# An antibody Fv against a Vibrio helix-turn-helix protein

The target is a helix-turn-helix domain-containing protein from the Vibrio harveyi group, or possibly one domain of it.

Target sequence: MGVDTAIRMGMAKEKLSSSDMAGRCGVVRSTVSRWVNGKTTPSQEQQKEMAEIFRVKYNSFGGVSIRKSKPTYLD

Starting Fv: VH: EVQLLESGGGLVQPGGSLRLSCAASGFTVSKYYMTWVRQAPGKGLEWVSSIKDGGGRTYYADSVKGRFTISRDNSKNTLYLQMNSLRAEDTAVYYCAKQRTESYADLALGLWGRGTLVTVSS VL: DIQMTQSPSSLSASVGDRVTITCRASQSIRSYLNWYQQKPGKAPKLLIYAASSLQSGVPSRFSGSGSGTDFTLTISSLQPEDFATYYCQQDLLIQGTFGQGTKLEIK

Backbone model:
Amino acid sequence: MGVDTAIRMGMAKEKLSSSDMAGRCGVVRSTVSRWVNGKTTPSQEQQKEMAEIFRVKYNSFGGVSIRKSKPTYLD
Amino acid sequence: EVQLLESGGGLVQPGGSLRLSCAASGFTVSKYYMTWVRQAPGKGLEWVSSIKDGGGRTYYADSVKGRFTISRDNSKNTLYLQMNSLRAEDTAVYYCAKQRTESYADLALGLWGRGTLVTVSS
Amino acid sequence: DIQMTQSPSSLSASVGDRVTITCRASQSIRSYLNWYQQKPGKAPKLLIYAASSLQSGVPSRFSGSGSGTDFTLTISSLQPEDFATYYCQQDLLIQGTFGQGTKLEIK
């Protein structure tokens, strides 16, 4: 599952608009639009924040798990 | 004991500068979303600025953008607010506050310092 | 930007009364609403988070309810130590705005 799909699903689950998501992430609305349409990818830090907002594990969110820096959170 | 202690307030003329400090004990500042909230005398609470855990992204109220800078020094476990180009309307008690949990899903401010008074007056 | 409007701005009540304070958001904030108590000369204290969850150490006479745009803080039996100003705050957005406050005076 791509990061853009994971963001769209999480936003639908939590009933967050693009404006809500932008305000929660501290970015402009067009940045969220580019994320949800797959034009750009949020940073690893931003993906971890979104996983927390969506109440999902980071590695199930669609983020890249680098073996040397795998997340310390597993639940 | 988990505590926040603000310092650096005082009397300053318009156009002046102050640097506020918020010393944390009993927890690691860099693990939490940290916030400055101010309260003008006899008025309500106003969010001023926050700094994110980890990468340290910063956020500011429109009324202070370009004049105030939030920062932290992880080696001293201390949060700062550099206030430049001060105006009379910046007169307030400044509180530092800590996010209740480590989760970004919950930004409620669970721990507050005692506050430090900044007076901007001719 | 989300505006938070509290009602009433102030009220007087007697010890033992049931007190209700309301908070309205200018747009839906789901359950991203917090309540704080502030006594004169003191820092604010978190009472309620996530609209209805009681913060540790807060007496059970305090409760919160609501979702969307309309929220209430209820004190079931007012005590003398509850004289304070109460603030709601939305934390849906990172720029978490506060209501203007409700001052509660004990008769």

The target's site is highly charged. One part comprises helical E14, D20, G23, R24 and C25, with loop residues K15, L16, G26 and V27. The other comprises helical E45, K48, E49, E52 and I53, with loop residue R55.

All structures and binding outcomes here are computed predictions, not measurements. Numbering is sequential along each chain. Each mutant is made from, and compared with, the best design so far, called the template, and replaces it only by outscoring it.

## Heavy-chain R57K

R57K, in CDR-H2, is predicted to destabilize the complex greatly. The arginine forms a salt bridge with target E49, whereas the mutant cannot be placed reliably. Lysine keeps the charge, so arginine's reach or its broader hydrogen-bonding group probably matters.

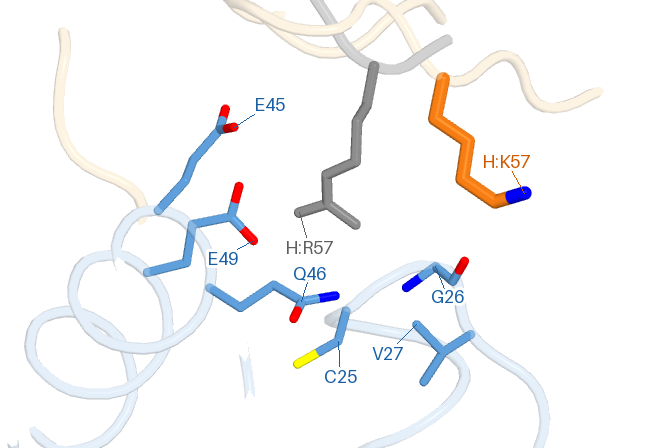
Heavy-chain R57K near target G26, E45 and E49, with the old side chain gray, the new one orange and target residues blue. The close-ups each come from a single predicted structure, whose polar contacts are dashed; the text counts only contacts that most of the models share.

## Light-chain L92W + I94Y

The CDR-L3 mutant L92W + I94Y scores below the template. L92 rests against target D20, and the backbones of L92 and I94 hydrogen-bond to target R24 and G23, respectively. The mutant's position is uncertain. Aromatic bulk may crowd this close approach, though neither substitution can be blamed alone.

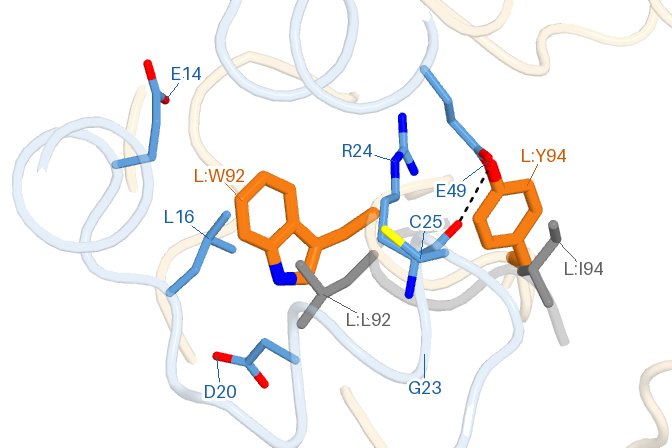
Light-chain L92W + I94Y beside target D20, G23 and R24.

## Heavy-chain Y104G + light-chain Y32Q

Y104G + Y32Q comes out far behind in the prediction. Heavy-chain Y104, in CDR-H3, hydrogen-bonds with target R24 and E52 and lies against E49, E52 and I53. Light-chain Y32, in CDR-L1, leans on target R24. Removing both rings presumably sacrifices much packing, and no dependable binding mode emerges.

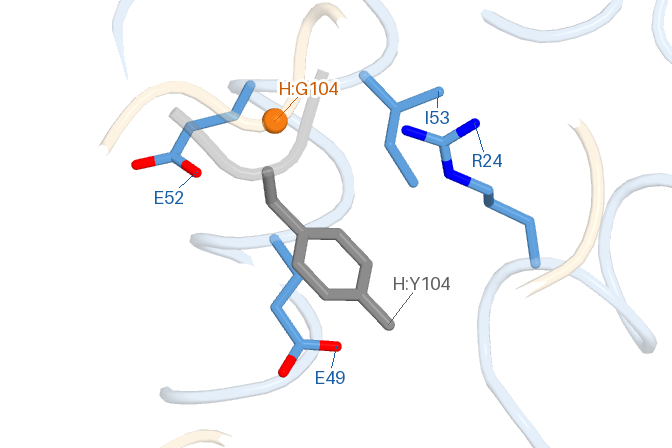
Heavy-chain Y104G laid onto the template's pose, with target R24, E49, E52 and I53.

## Light-chain L92I

The L92I mutant is a much poorer predicted binder. Leucine contacts target D20 and bonds to R24 through its backbone, while the isoleucine version has no trustworthy placement. Since the two are isomers, shape is the likely cause: isoleucine branches right beside the main chain.

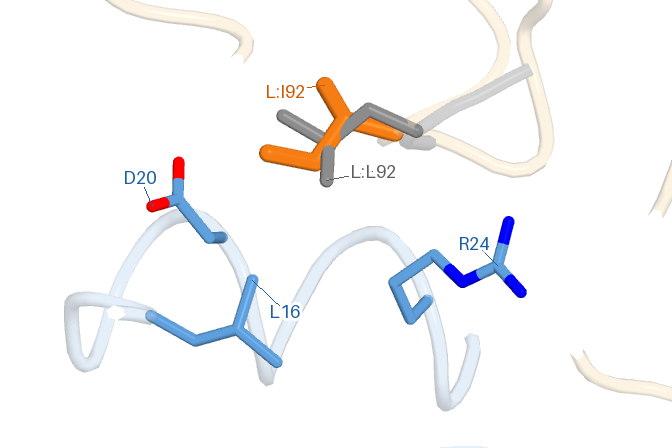
Light-chain L92I with target L16, D20 and R24.

## Light-chain R30K

In CDR-L1, R30K is predicted to stabilize the complex and enters the template. Arginine only grazes target E14 and K15, but lysine lies against K15 and forms a salt bridge with D20. Light-chain Q27 and L93 lose their contacts with target D20, so the ion pair appears to outweigh them.

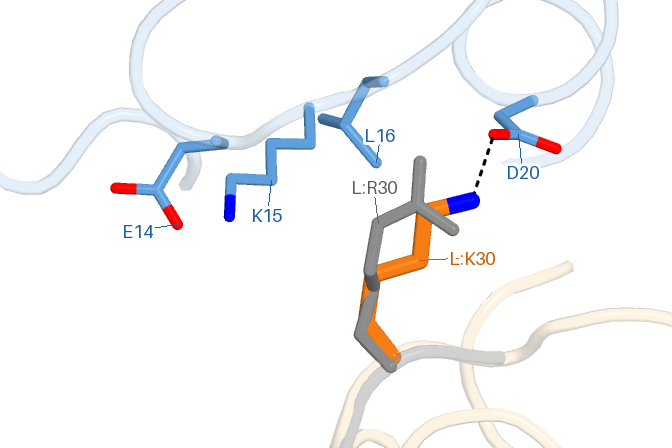
Light-chain R30K among target E14, K15, L16 and D20.

## Heavy-chain D106W

D106W, in CDR-H3, is far inferior by the score. Both side chains merely brush target R24, so the indole adds no real packing, and heavy-chain G55 loses its backbone hydrogen bond to target E45. The aspartate may support the loop's shape or complement the nearby positive charge.

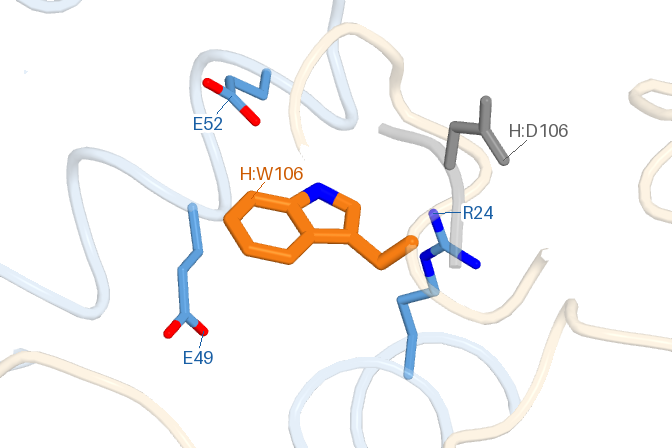
Heavy-chain D106W with target R24, E49 and E52, the template laid onto the mutant's pose.

## Light-chain L92D

L92D scores far below the template. Leucine's contacts with target D20 and R24 give way to an unresolved arrangement. An aspartate here would offer less nonpolar surface and would probably repel the carboxylate of target D20.

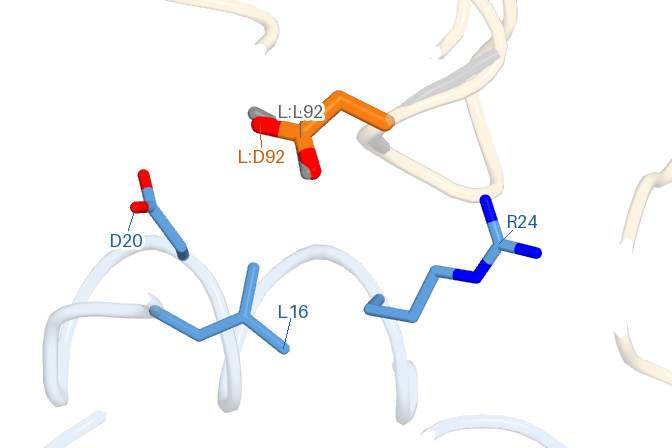
Light-chain L92D laid onto the template's pose, near target L16, D20 and R24.

## Heavy-chain D106N + light-chain Y32F

The prediction puts D106N + Y32F far behind. Asparagine still skims target R24 and phenylalanine still packs against it, although light-chain I94 loses its own packing there. These small differences hardly explain the drop, and the missing charge cannot be separated from the missing hydroxyl.

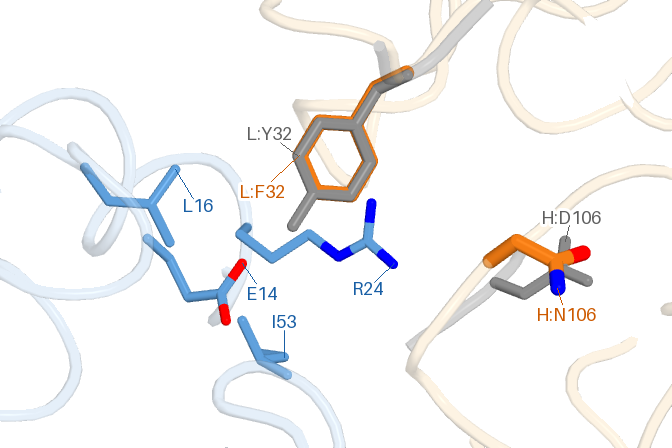
Heavy-chain D106N + light-chain Y32F with target E14, L16, R24 and I53.

## Heavy-chain S103R + L107E

Together in CDR-H3, S103R + L107E are predicted to destabilize the complex severely. In the template, S103 scarcely reaches target E52, and L107 packs against target R24. Both new charges look complementary, yet no reliable complex results. Lost leucine packing or added arginine bulk could be responsible.

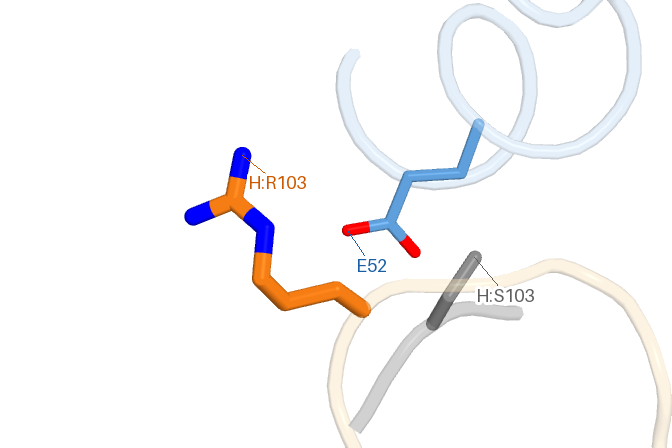
Heavy-chain S103R laid onto the template's pose, beside target E52.

## Heavy-chain L107H + light-chain L92I

L107H + L92I makes a far poorer predicted binder. Histidine gives up leucine's contact with target R24, while isoleucine moves its packing from target D20 to R24. The Fv shifts, gaining heavy-chain contacts with target E45, K48 and E52 but losing the bond from the heavy-chain Y104 backbone to target R24. L92I fares badly alone, so histidine's share is unclear.

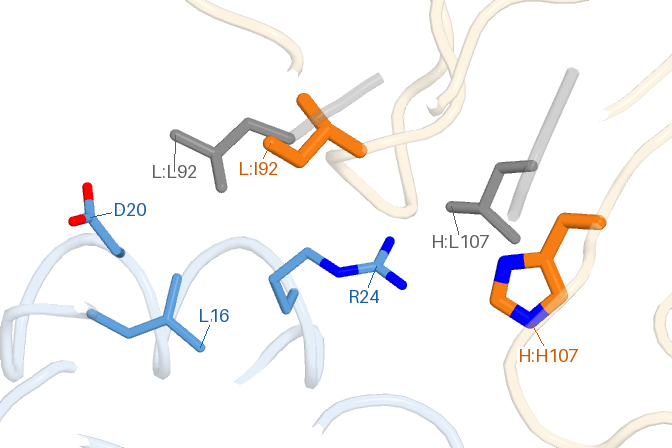
Heavy-chain L107H + light-chain L92I around target L16, D20 and R24.

## Heavy-chain Y59F + light-chain D91G

Y59F + D91G scores about level with the template and is not kept. In CDR-H2, phenylalanine covers target G26 as tyrosine does. In CDR-L3, glycine retains the hydrogen bond to target R24, which uses the binder's backbone. Light-chain L93 regains contact with target D20. The hydroxyl and carboxylate seem dispensable here, unless opposing effects cancel.

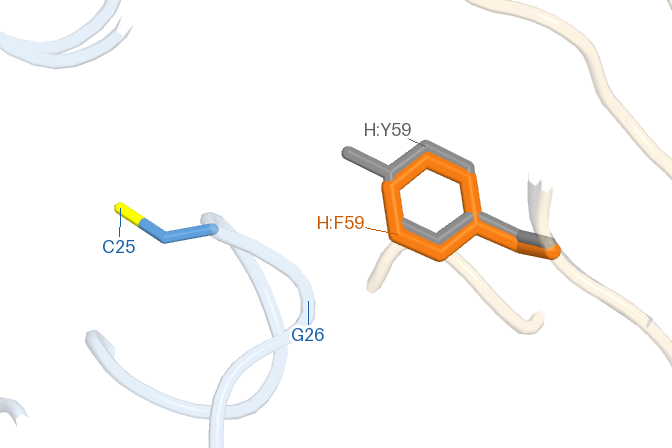
Heavy-chain Y59F by target C25 and G26, the template laid onto the mutant's pose.

## Light-chain K30A

K30A comes out far behind in the prediction. Alanine can reproduce neither lysine's salt bridge to target D20 nor its long surface against K15, and the Fv's placement becomes doubtful. This supports the inference that the ion pair is valuable.

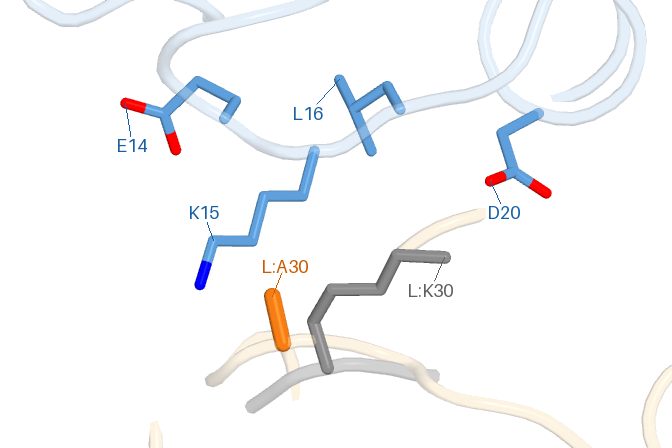
Light-chain K30A facing target E14, K15, L16 and D20.

## Light-chain L92I with K30 present

On the template carrying light-chain K30, L92I is again far inferior by the score. No credible arrangement replaces leucine's contacts with target D20 and R24. The neighboring salt bridge apparently does not relax the preference for leucine's shape.

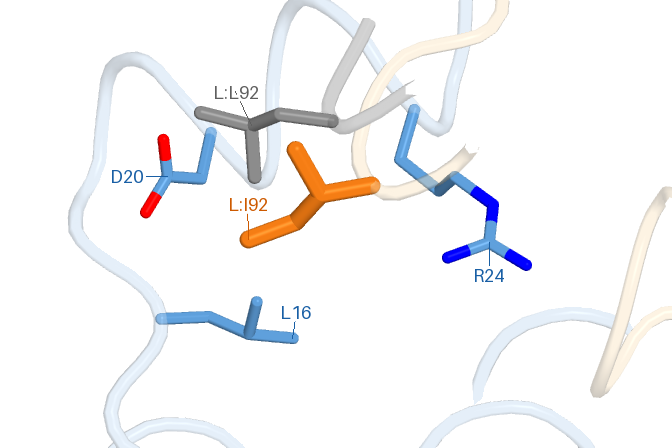
Light-chain L92I next to target L16, D20 and R24.

## Heavy-chain Q99A + light-chain G96S

Q99A + G96S, in CDR-H3 and CDR-L3, is predicted to stabilize the complex greatly, and both substitutions are carried forward. Neither position touches the target consistently, before or after.

The contacts change in CDR-H2. Heavy-chain K52 and R57 gain hydrogen bonds to the backbones of target C25 and G26, respectively. R57 gives up its salt bridge with target E49, and heavy-chain D53 no longer sits close to that like charge. The effect is probably indirect, through loop shape or chain packing, and cannot be assigned to either substitution.

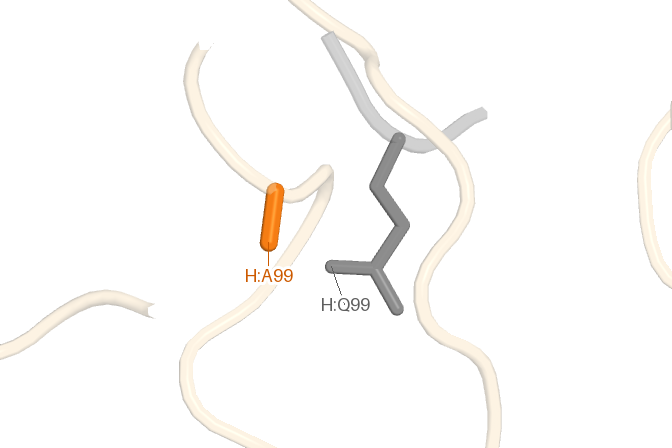
Heavy-chain Q99A, with no target residue near enough to draw.

## Heavy-chain Y59D

Y59D yields a poorer predicted binder. Aspartate loses the ring's contact with target G26. The new bonds from heavy-chain K52 and R57 to the target backbone disappear, and R57 returns to target E49. Given the earlier tolerance of phenylalanine, an aromatic ring seems to help seat CDR-H2 against the backbone that glycine leaves exposed.

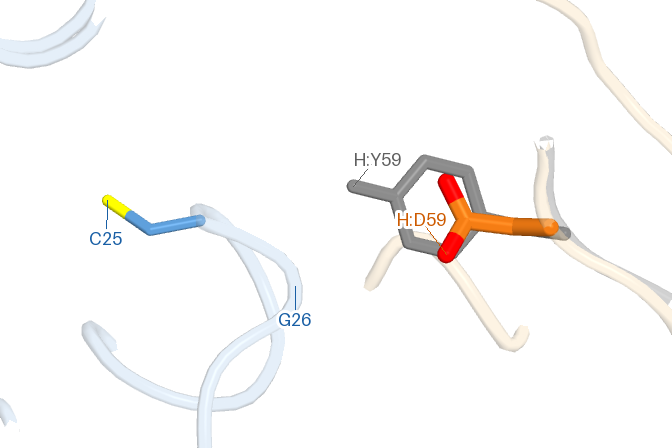
Heavy-chain Y59D opposite target C25 and G26.

## Light-chain Y32E

With Y32E, the design scores far below the template. Tyrosine packs against target R24, whereas the mutant finds no convincing orientation. Glutamate could in principle pair with arginine, but a broad ring appears to suit this spot better.

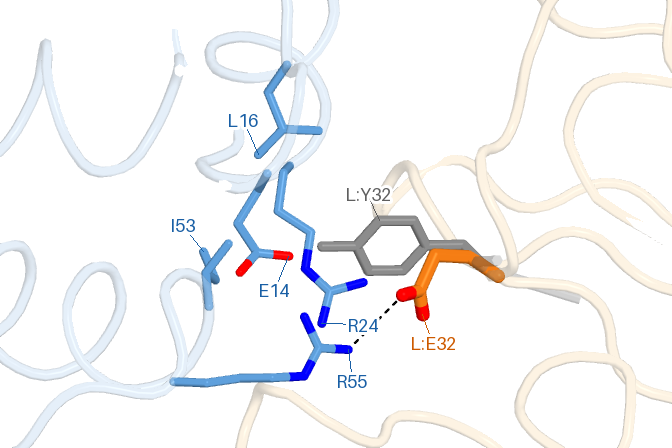
Light-chain Y32E with target E14, L16, R24, I53 and R55.

## Heavy-chain D53R

D53R, in CDR-H2, comes out ahead in the prediction and joins the template. Aspartate sits near the like charge of target E45, whereas arginine forms a salt bridge with target E52. Exchanging repulsion for attraction plausibly outweighs the arginine's new proximity to target K48.

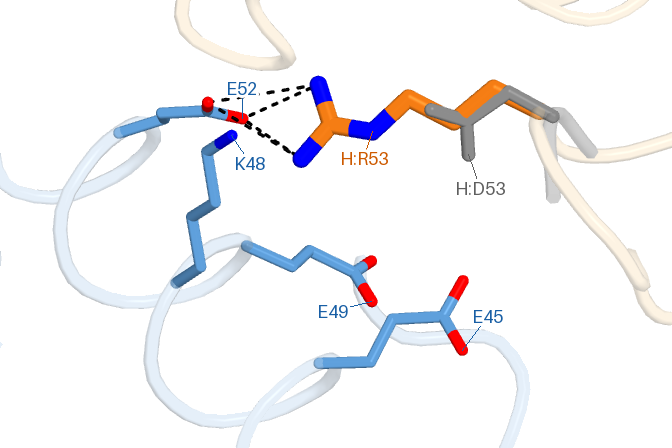
Heavy-chain D53R among target E45, K48, E49 and E52.

## Light-chain Y32K + D91K

Y32K + D91K is predicted to destabilize the complex sharply. Both original residues engage target R24, Y32 by packing and D91 through its backbone. The mutant's contacts cannot be read with confidence, but two lysines would likely repel that arginine, and the ring is gone too.

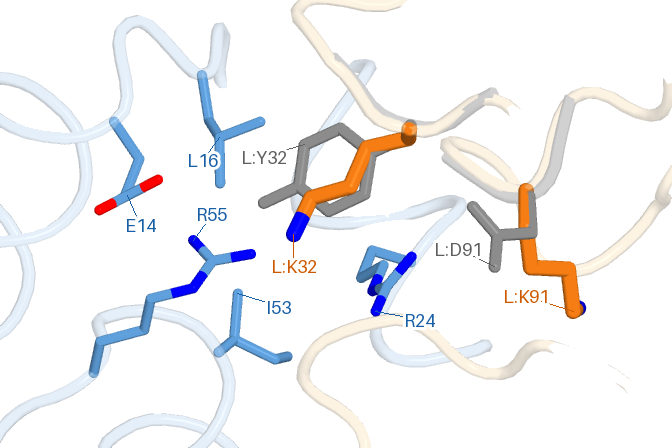
Light-chain Y32K + D91K laid onto the template's pose, near target E14, R24 and R55.

## Heavy-chain D53R + Q99A with light-chain R30K + G96S

The best design carries these four substitutions. It is a far better predicted binder than the starting Fv, and its interface is modelled with confidence.

Final Fv: VH: EVQLLESGGGLVQPGGSLRLSCAASGFTVSKYYMTWVRQAPGKGLEWVSSIKRGGGRTYYADSVKGRFTISRDNSKNTLYLQMNSLRAEDTAVYYCAKARTESYADLALGLWGRGTLVTVSS VL: DIQMTQSPSSLSASVGDRVTITCRASQSIKSYLNWYQQKPGKAPKLLIYAASSLQSGVPSRFSGSGSGTDFTLTISSLQPEDFATYYCQQDLLIQSTFGQGTKLEIK

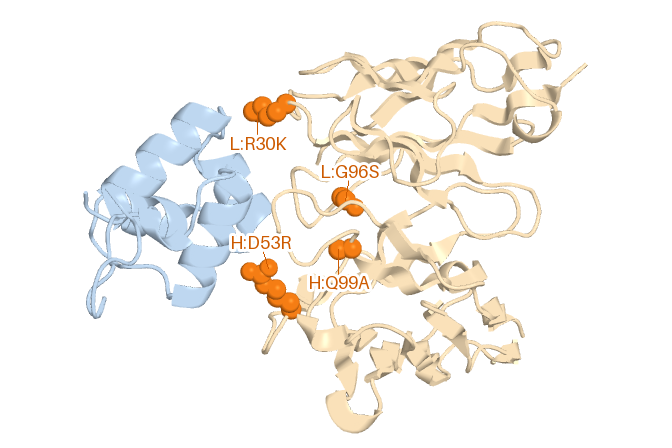
The final complex, with the target pale blue, the binder pale orange and side chains that differ from the start as orange spheres.

## What the target asks of a binder

The predictions favor surrounding target R24 with backbone hydrogen bonds and uncharged packing surfaces. Heavy-chain Y104 and A105 and light-chain D91 supply the bonds, while heavy-chain L107 and light-chain Y32 and I94 supply the packing. Nearby, the favored design sets heavy-chain Y104 against target E49 and E52, a ring at heavy-chain 59 over target G26, and leucine at light-chain 92 against target D20.

For the target's acids, the predictions favor positive side chains of suitable reach: light-chain K30 for target D20, and heavy-chain K52 and R53 for target E49 and E52. Arginine is preferred to lysine at heavy-chain 57, where it ends up bonding to the target backbone. Heavy-chain A99 with light-chain S96 appears to help indirectly.

The predictions disfavor charges in place of packing residues, isoleucine at light-chain 92, alanine at light-chain 30, tryptophan at heavy-chain 106, and acidic side chains facing the target's own carboxylates.